# Shaping a minibinder for the GIY-YIG domain of UvrC

The target is the GIY-YIG domain of UvrABC system protein C from Aquifex aeolicus: EKPGVYLFKKGNRPIYIGKAKNLKKRLLQHLKASEYDSKERAIISNSDNLEWIVTRNEYEALVLEIDLIQQYKPRYNV

The starting design is an 83-residue minibinder: MSDKEKGKKVIILLLEAMEDGADENSVAYKVLKKAVEKFGEEKTRELMGKIFIKITKDGGTENFTPEEKEFFELAVKVLEKNQ

Predicted structure:
């Protein structure tokens, strides 16, 4: 029920960054989607850890997501 | 509980713990509190993220490090105590 940003990572390098209105719901969607979507499966199979950042609201999550994507240019954020 | 069922329940628990500010009476809060006492905040978050990925990739605990096994067993123990 909390907004935030999540980072699928290989070591210290983010390979996919997303935002969510509800972190729990969004991450569960990624887990279920990985069972049948090749991009979702590739993200998880190439990851070794997950990082997340709870934000105060959706606007902070949006700004943070944009900043992190611009900084790291993760492989799967195209 | 089978190992497969334990993995599924731990995934849900991890998702609840990630949302921060969970009800202090929740199983997720109890697990988080105990883990932070044992491992510290930074290590606890690291273990949660690694376990989430490994259960999702492997469906089980076969490739867990000793610390990941300790966290997983802590979570299962608290889950079973609060059923």
């Amino acid at each position: 029920e909390k907004p935030g940003v999540y980072l699928f990572k290989k070591g210290n390098r983010p390979i996919y960054i997303g935002k969510a209105k509800n972190l729990k719901k969004r991450l569960l969607q990624h887990l279920k989607a990985s069972e049948y979507d090749s991009k979702e499966r590739a993200i998880i199979s190439n990851s070794d850890n997950l990082e997340w950042i709870v934000t105060r609201n959706e606007y902070e999550a949006l700004v943070l997501e944009i900043d992190l994507i611009q900084q790291y240019k993760p492989r799967y954020n195209v | 509980m089978s190992d497969k069922e334990k993995g599924k329940k731990v995934i849900i628990l991890l998702l609840e713990a990630m949302e921060d500010g969970a009800d202090e009476n929740s199983v997720a809060y109890k697990v988080l509190k105990k883990a932070v006492e044992k491992f510290g905040e930074e290590k606890t978050r690291e273990l949660m993220g690694k376990i989430f990925i490994k259960i999702t990739k492997d469906g089980g605990t076969e490739n867990f490090t000793p610390e990941e096994k300790e966290f997983f067993e802590l979570a299962v123990k608290v889950l079973e105590k609060n059923q």

The binder meets the site with two helices. Helix 1 lies against the target's helical Lys24, Leu27 and Leu28 and reaches Trp52 on a strand. Helix 3 also touches target Trp52, then runs past Leu50 and Phe8 toward Leu31 and Ile44.

All structures and outcomes here are computed, and no binding has been measured. Each variant is compared with the baseline, the best design so far, and its swaps carry forward only if it replaces that baseline.

## The two helices around target Trp52

Variant 1 changes leucine 15 to phenylalanine, phenylalanine 52 to tyrosine and asparagine 82 to serine, and predicted affinity stays about the same. On helix 1, Phe15 adds contact with target Trp52, while helix 3's Tyr52 hydrogen-bonds to the backbone of target Leu27. Losing the salt bridge from binder Glu16 to target Lys24 may offset these gains. Position 82, on helix 4, stays out of the interface.

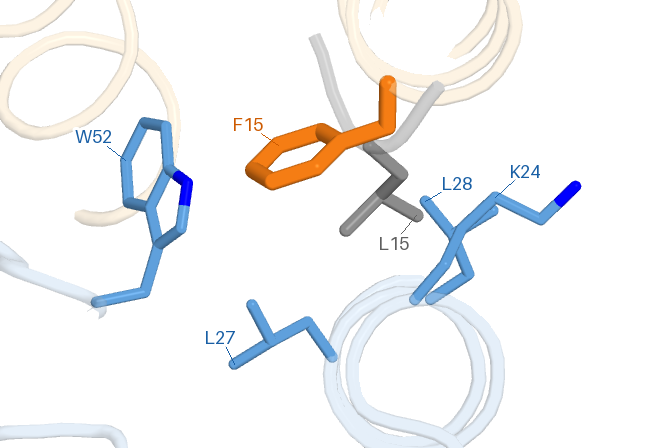
Leucine 15 to phenylalanine beside target Lys24, Leu27, Leu28 and Trp52, with the old side chain gray, the new one orange and target residues blue. Here and below, any dashes link polar atoms that lie close in one sampled model; the text counts only contacts that most of the models share.

Variant 2 swaps isoleucine 11 to lysine and methionine 48 to leucine. It is expected to be a weaker binder. Ile11 on helix 1 grazes target Leu31, whereas lysine finds no lasting partner, and the helix loses several contacts with target Lys24. Since Leu48 on helix 3 still meets target Trp52, placing a charge near a hydrophobic residue seems the likelier cause.

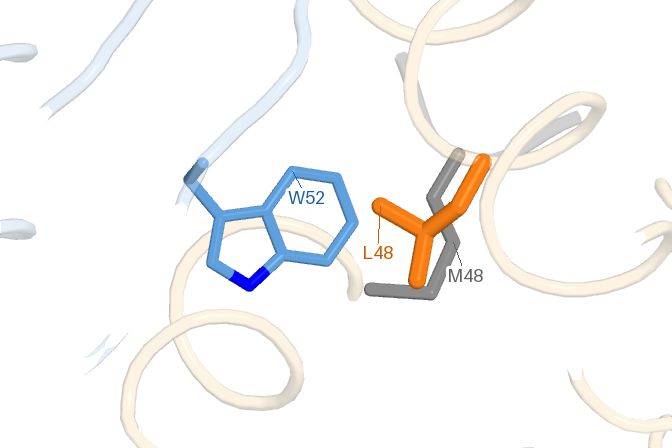
Methionine 48 to leucine beside target Trp52.

Variant 3 combines leucine 15 to isoleucine, arginine 45 to tyrosine and glycine 49 to tryptophan. Computed binding goes down sharply, and the binder cannot be placed reliably. Gly49 on helix 3 lies close to target Asn49, Leu50 and Trp52, so a bulky ring may not fit, although the other swaps could contribute.

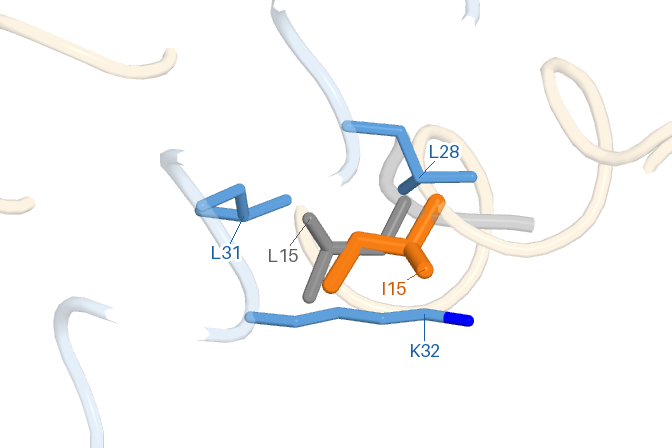
Leucine 15 to isoleucine, with the old binder laid onto the new pose, near target Leu28, Leu31 and Lys32.

Variant 4, glycine 49 to aspartate with lysine 57 to glutamine, is predicted to bind far worse. In the baseline, Lys57 on helix 3 hydrogen-bonds to the backbone of target Ser45 and Ser47. The new arrangement is too uncertain to interpret, but crowding at binder position 49 is again plausible.

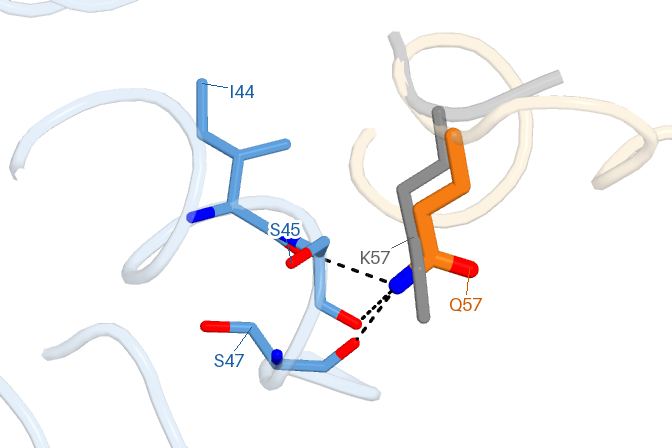
Lysine 57 to glutamine near target Ile44, Ser45 and Ser47.

Variant 5 changes glutamate 19 to lysine, a swap predicted to be harmless. Glu19 on helix 1 hydrogen-bonds to the backbone of target Glu1 and Lys24. Lysine only brushes Glu1, while binder Asp20 settles against target Val54. Tolerance of a reversed charge suggests that the glutamate's bonds bring little net benefit.

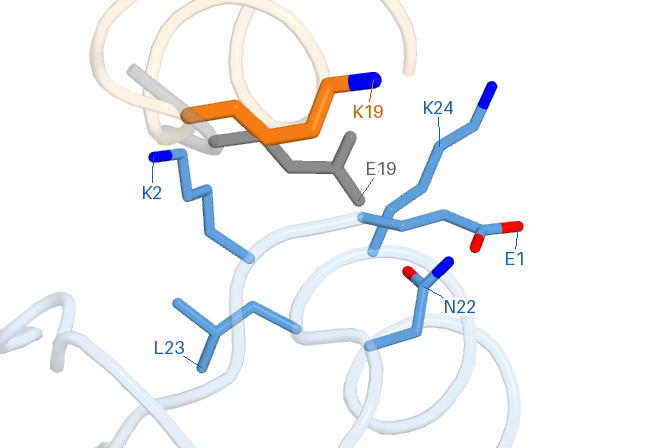
Glutamate 19 to lysine near target Glu1, Lys2 and Lys24.

In variant 6, methionine 18 to threonine accompanies methionine 48 to isoleucine, and predicted affinity decreases. Met18 on helix 1 spans target Leu50 and Trp52. Threonine touches and hydrogen-bonds to Trp52 but no longer reaches Leu50, while binder Ile48 keeps its Trp52 contact. Binder Leu15 also leaves target Lys24 and Leu28, so the shorter, branched side chains may seat the helices differently.

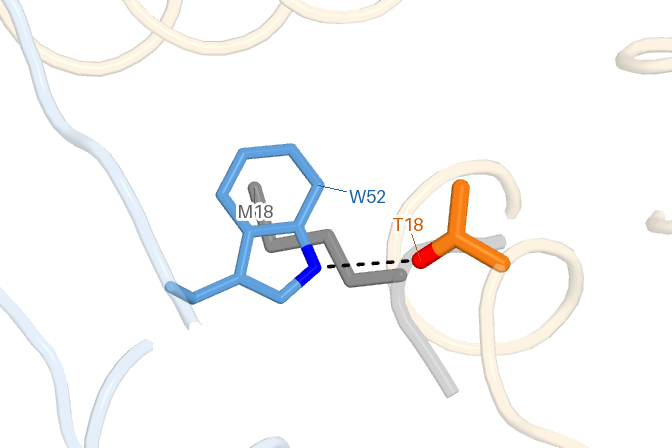
Methionine 18 to threonine beside target Trp52, with the old binder laid onto the new pose.

## The target strands and their neighboring helices

Variant 7 swaps arginine 45 to phenylalanine and is expected to be a much weaker binder. Arg45 on helix 3 both rests against target Trp52 and hydrogen-bonds to its backbone. Phenylalanine preserves the packing, but its side chain cannot donate that bond. As this is the only swap, the polar link appears important.

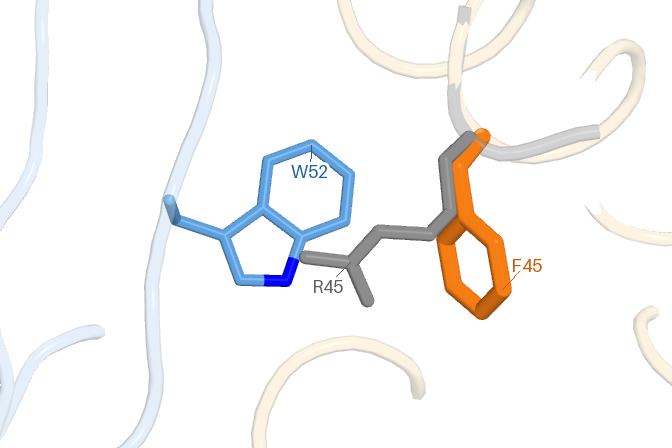
Arginine 45 to phenylalanine beside target Trp52.

Variant 8 pairs arginine 45 to tyrosine with isoleucine 53 to valine. Computed binding goes down. Tyr45 touches target Trp52, but its hydroxyl does not reproduce arginine's backbone bond. Val53 on helix 3 retains isoleucine's partners, target Phe8 and Ser47 through Leu50. The missing bond is the more evident explanation, though the smaller valine may also pack less fully.

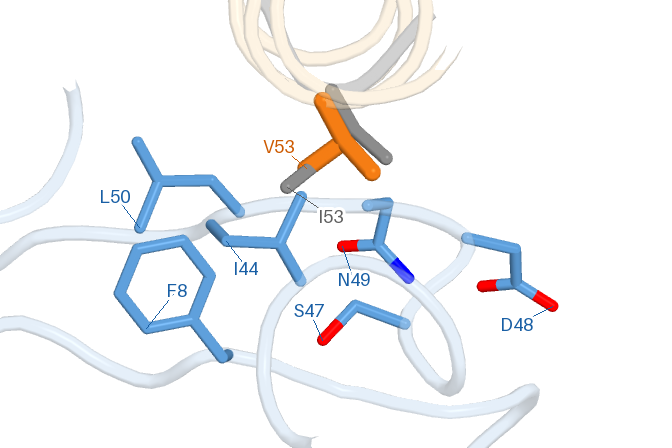
Isoleucine 53 to valine among target Phe8, Ile44 and Ser47 through Leu50.

Variant 9 changes glycine 49 to phenylalanine and isoleucine 53 to leucine, a combination predicted to be very harmful. No dependable pose emerges. Every variant replacing binder Gly49 has behaved this way, suggesting that helix 3 needs glycine to approach the target strand. None, however, tests that position alone.

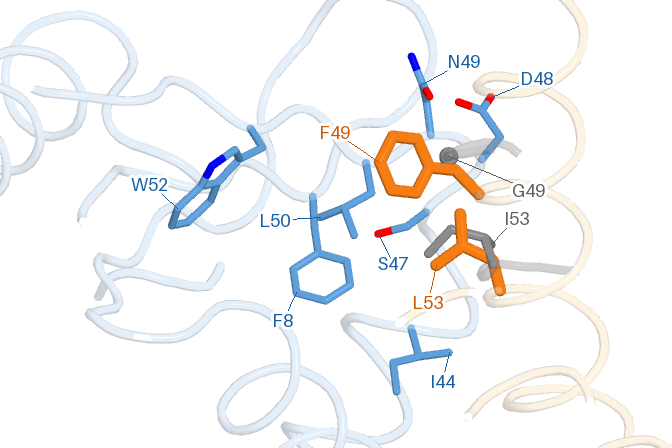
Isoleucine 53 to leucine and glycine 49 to phenylalanine near target Phe8, Asn49, Leu50 and Trp52.

Variant 10 carries leucine 15 to tryptophan, glutamate 16 to glutamine and methionine 18 to leucine, all on helix 1. It is predicted to bind worse. Trp15 trades target Lys24 and Leu28 for Leu50 and Trp52, and binder Leu18 lacks methionine's Leu50 contact. Neutral Gln16 gives up the salt bridge to target Lys24, although binder Glu19 forms one instead. The rearrangement is too broad to attribute to one swap.

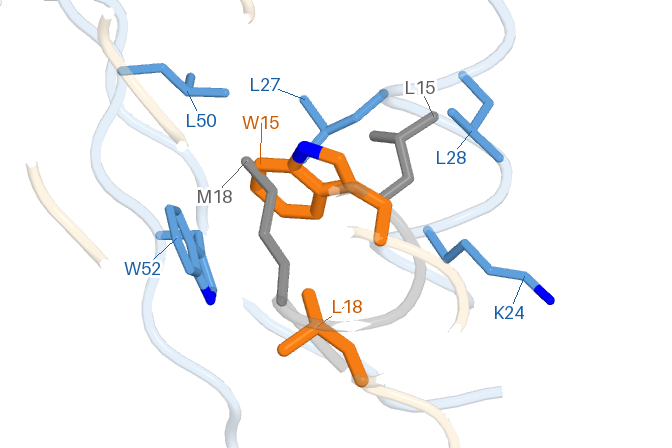
Leucine 15 to tryptophan and methionine 18 to leucine near target Lys24, Leu27, Leu28, Leu50 and Trp52.

Variant 11 swaps threonine 56 to alanine. Predicted affinity increases, and Ala56 enters the baseline. On helix 3, threonine touches target Leu31 and Ile44, whereas alanine keeps only Ile44. Binder Ile11 now rests against target Leu31, and binder Glu19 against target Glu1. Removing bulk and a hydroxyl from this hydrophobic spot may let the helices sit more snugly.

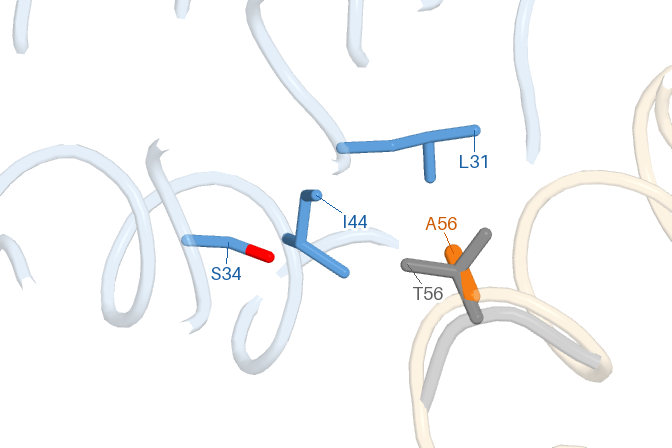
Threonine 56 to alanine near target Leu31, Ser34 and Ile44.

## The rim and the hydrophobic center

Variant 12, aspartate 20 to glutamate, leaves computed binding essentially level with the Ala56 baseline. The longer side chain on helix 1 turns a glancing contact with target Val54 into packing, while binder Glu19 loses touch with target Lys2. These small changes may cancel.

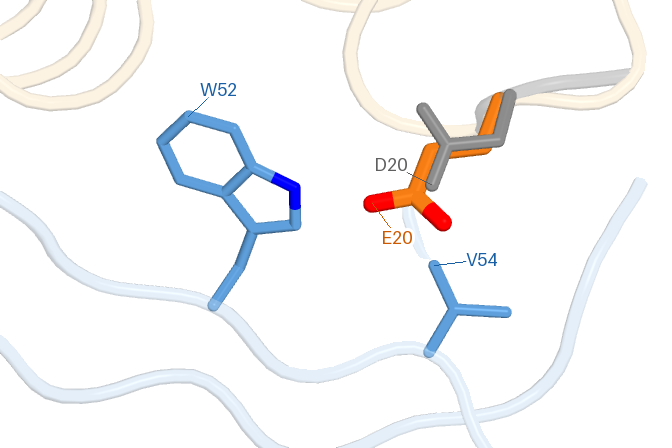
Aspartate 20 to glutamate near target Trp52 and Val54.

Variant 13 combines isoleucine 12 to glutamate with aspartate 20 to glutamate, and predicted affinity is about unchanged. Helix 1 loses the contact between Ile12 and target Leu28, while Glu20 only skims target Lys2 and Val54. A hydrophobic residue at binder position 12 thus appears dispensable.

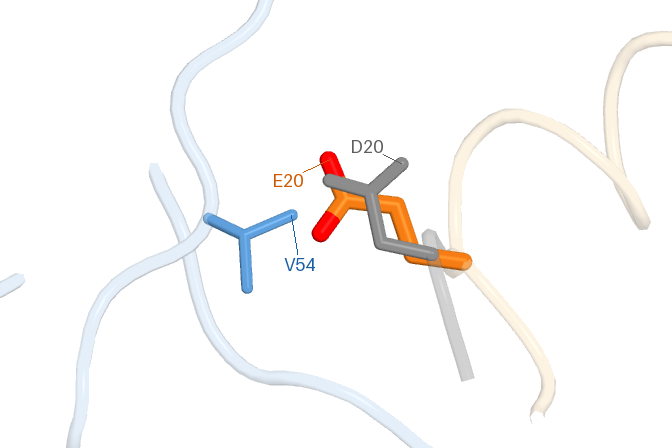
Aspartate 20 to glutamate beside target Val54.

Variant 14 changes isoleucine 53 to glutamine, which is predicted to be harmful. Glutamine gains hydrogen bonds to the backbone of target Ile44 and Ser47 but surrenders packing against Phe8 and Leu50. An amide must shed water to make such bonds, so they probably cannot repay the lost hydrophobic contact.

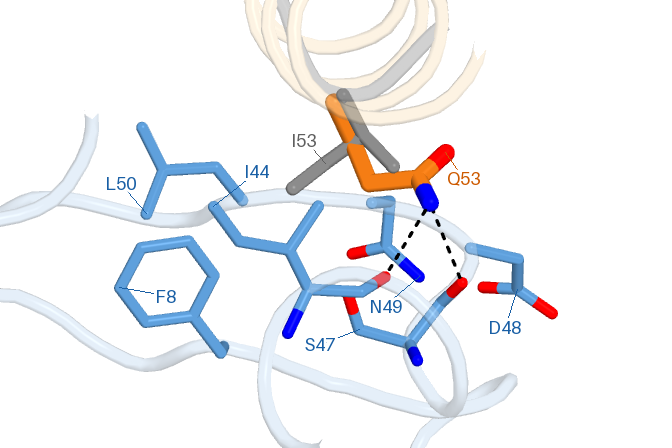
Isoleucine 53 to glutamine among target Phe8, Ile44 and Ser47 through Leu50.

Variant 15 makes the single swap phenylalanine 52 to tyrosine and is expected to be a weaker binder. Tyrosine keeps target Leu31 and Leu50, adds Phe8 and Leu27, and bonds to the Leu27 backbone. However, binder Gly49 loses a backbone hydrogen bond with target Leu50, and binder Lys57 loses its bond to target Ser45. Accommodating the hydroxyl may displace helix 3, a cost that the different surroundings in variant 1 could have masked.

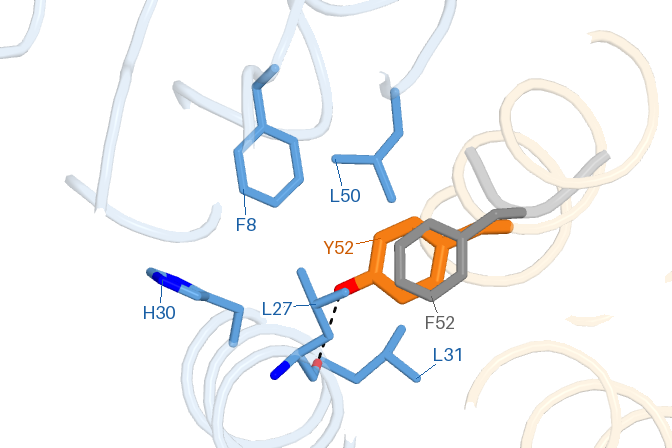
Phenylalanine 52 to tyrosine among target Phe8, Leu27, His30, Leu31 and Leu50.

With variant 16, leucine 15 to phenylalanine plus methionine 48 to alanine, predicted affinity decreases greatly. Phe15 exchanges target Leu28 for Trp52, while the short Ala48 hardly reaches that tryptophan. Because Phe15 is tolerated in variant 1, lost packing at binder position 48 is the likelier cause, though it is not isolated.

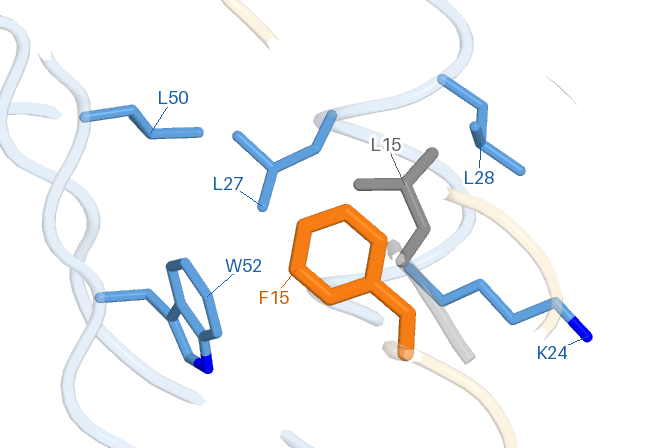
Leucine 15 to phenylalanine near target Lys24, Leu27, Leu28, Leu50 and Trp52.

## The ends of helix 1 and the periphery

Variant 17 swaps glutamate 19 to isoleucine and methionine 48 to leucine. Computed binding goes up, and both swaps join Ala56 in the baseline. Ile19 replaces glutamate's backbone bonds with packing against target Leu23, Lys24, Trp52 and Val54, a largely nonpolar patch suited to it. Binder Asp20 takes over from Glu16 in the salt bridge to target Lys24. Leu48 simply maintains contact with target Trp52, so Ile19 plausibly contributes more, but the gain belongs to the pair.

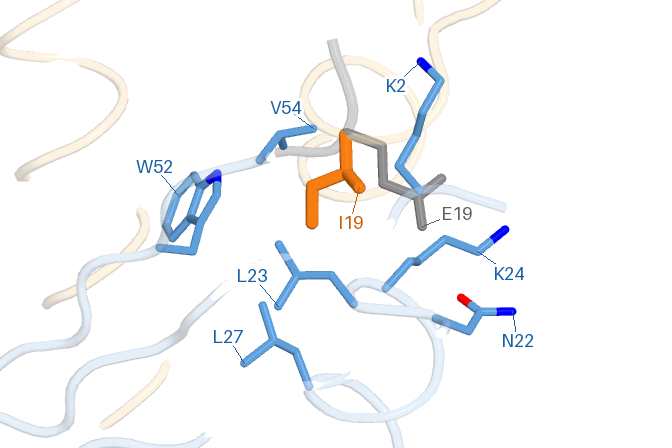
Glutamate 19 to isoleucine among target Leu23, Lys24, Trp52 and Val54.

Variant 18 combines isoleucine 12 to glutamate, aspartate 20 to glutamate and lysine 57 to arginine. It is predicted to bind slightly better and becomes the baseline. Glu12 still touches target Leu28, and Glu20 preserves the bridge to target Lys24. Arg57 stays against target Ile44 and Ser45 without lysine's bond to Ser47. New salt bridges from binder Lys4 and Lys8 to target Glu35 may explain the small gain, which cannot be assigned to any one swap.

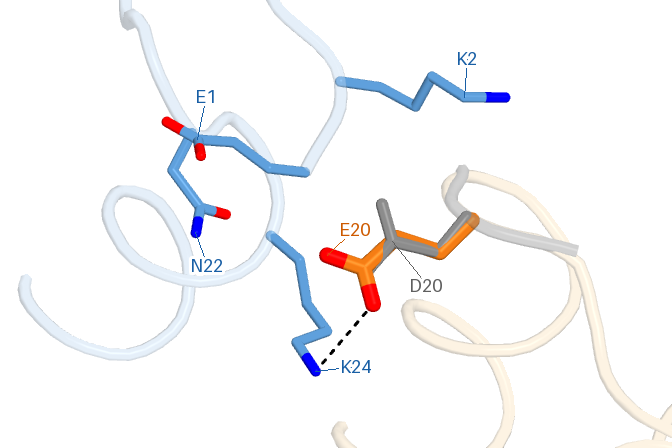
Aspartate 20 to glutamate near target Glu1, Lys2, Asn22 and Lys24.

Variant 19 changes valine 31 to isoleucine. Predicted affinity hardly moves, and the baseline stands. Neither side chain makes lasting contact with the target from this position on helix 2, consistent with a conservative swap outside the interface.

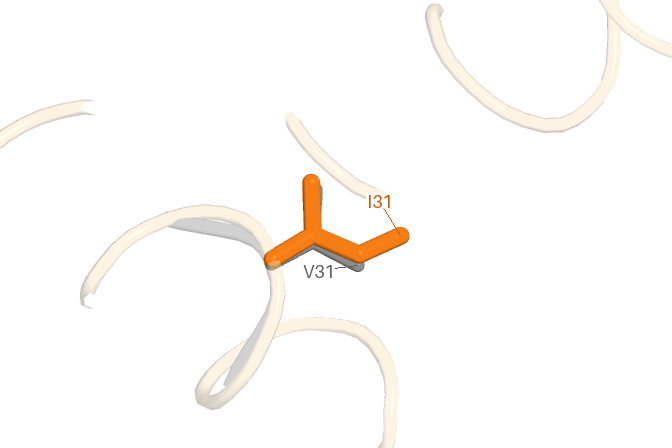
Valine 31 to isoleucine, with no target residue close enough to be drawn.

## What the target wants from a binder

The best design overall is variant 18, which is predicted to bind far better than the start and carries Glu12, Ile19, Glu20, Leu48, Ala56 and Arg57.

Its sequence is: MSDKEKGKKVIELLLEAMIEGADENSVAYKVLKKAVEKFGEEKTRELLGKIFIKIARDGGTENFTPEEKEFFELAVKVLEKNQ

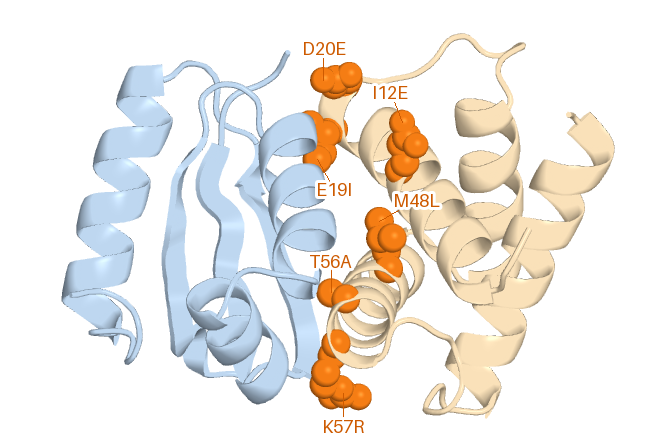
The whole final complex, with the target pale blue, the binder pale orange and side chains that differ from the start as orange spheres.

The predictions favor a binder that surrounds target Trp52 with medium-sized hydrophobic side chains: Leu15, Met18, Ile19 and leucine or methionine at 48. On helix 3, they favor Phe52 and Ile53 against target Phe8 and Leu50, and a small alanine at 56 beside target Ile44. The main polar anchors appear to be binder Arg45, bonded to the backbone of target Trp52, and binder Gly49, whose backbone bonds to target Leu50. At the rim, the favored design pairs an acid at 20 with target Lys24, and lysines at 4 and 8 with target Glu35.

The predictions argue against an aromatic residue at binder position 45, tyrosine at 52 and glutamine at 53. With less certainty, because the swaps come in combinations, they also disfavor lysine at 11, alanine at 48 and replacing Gly49. Above all, they discourage adding a hydrogen bond at the expense of hydrophobic packing or of helix 3's close approach to the target strand.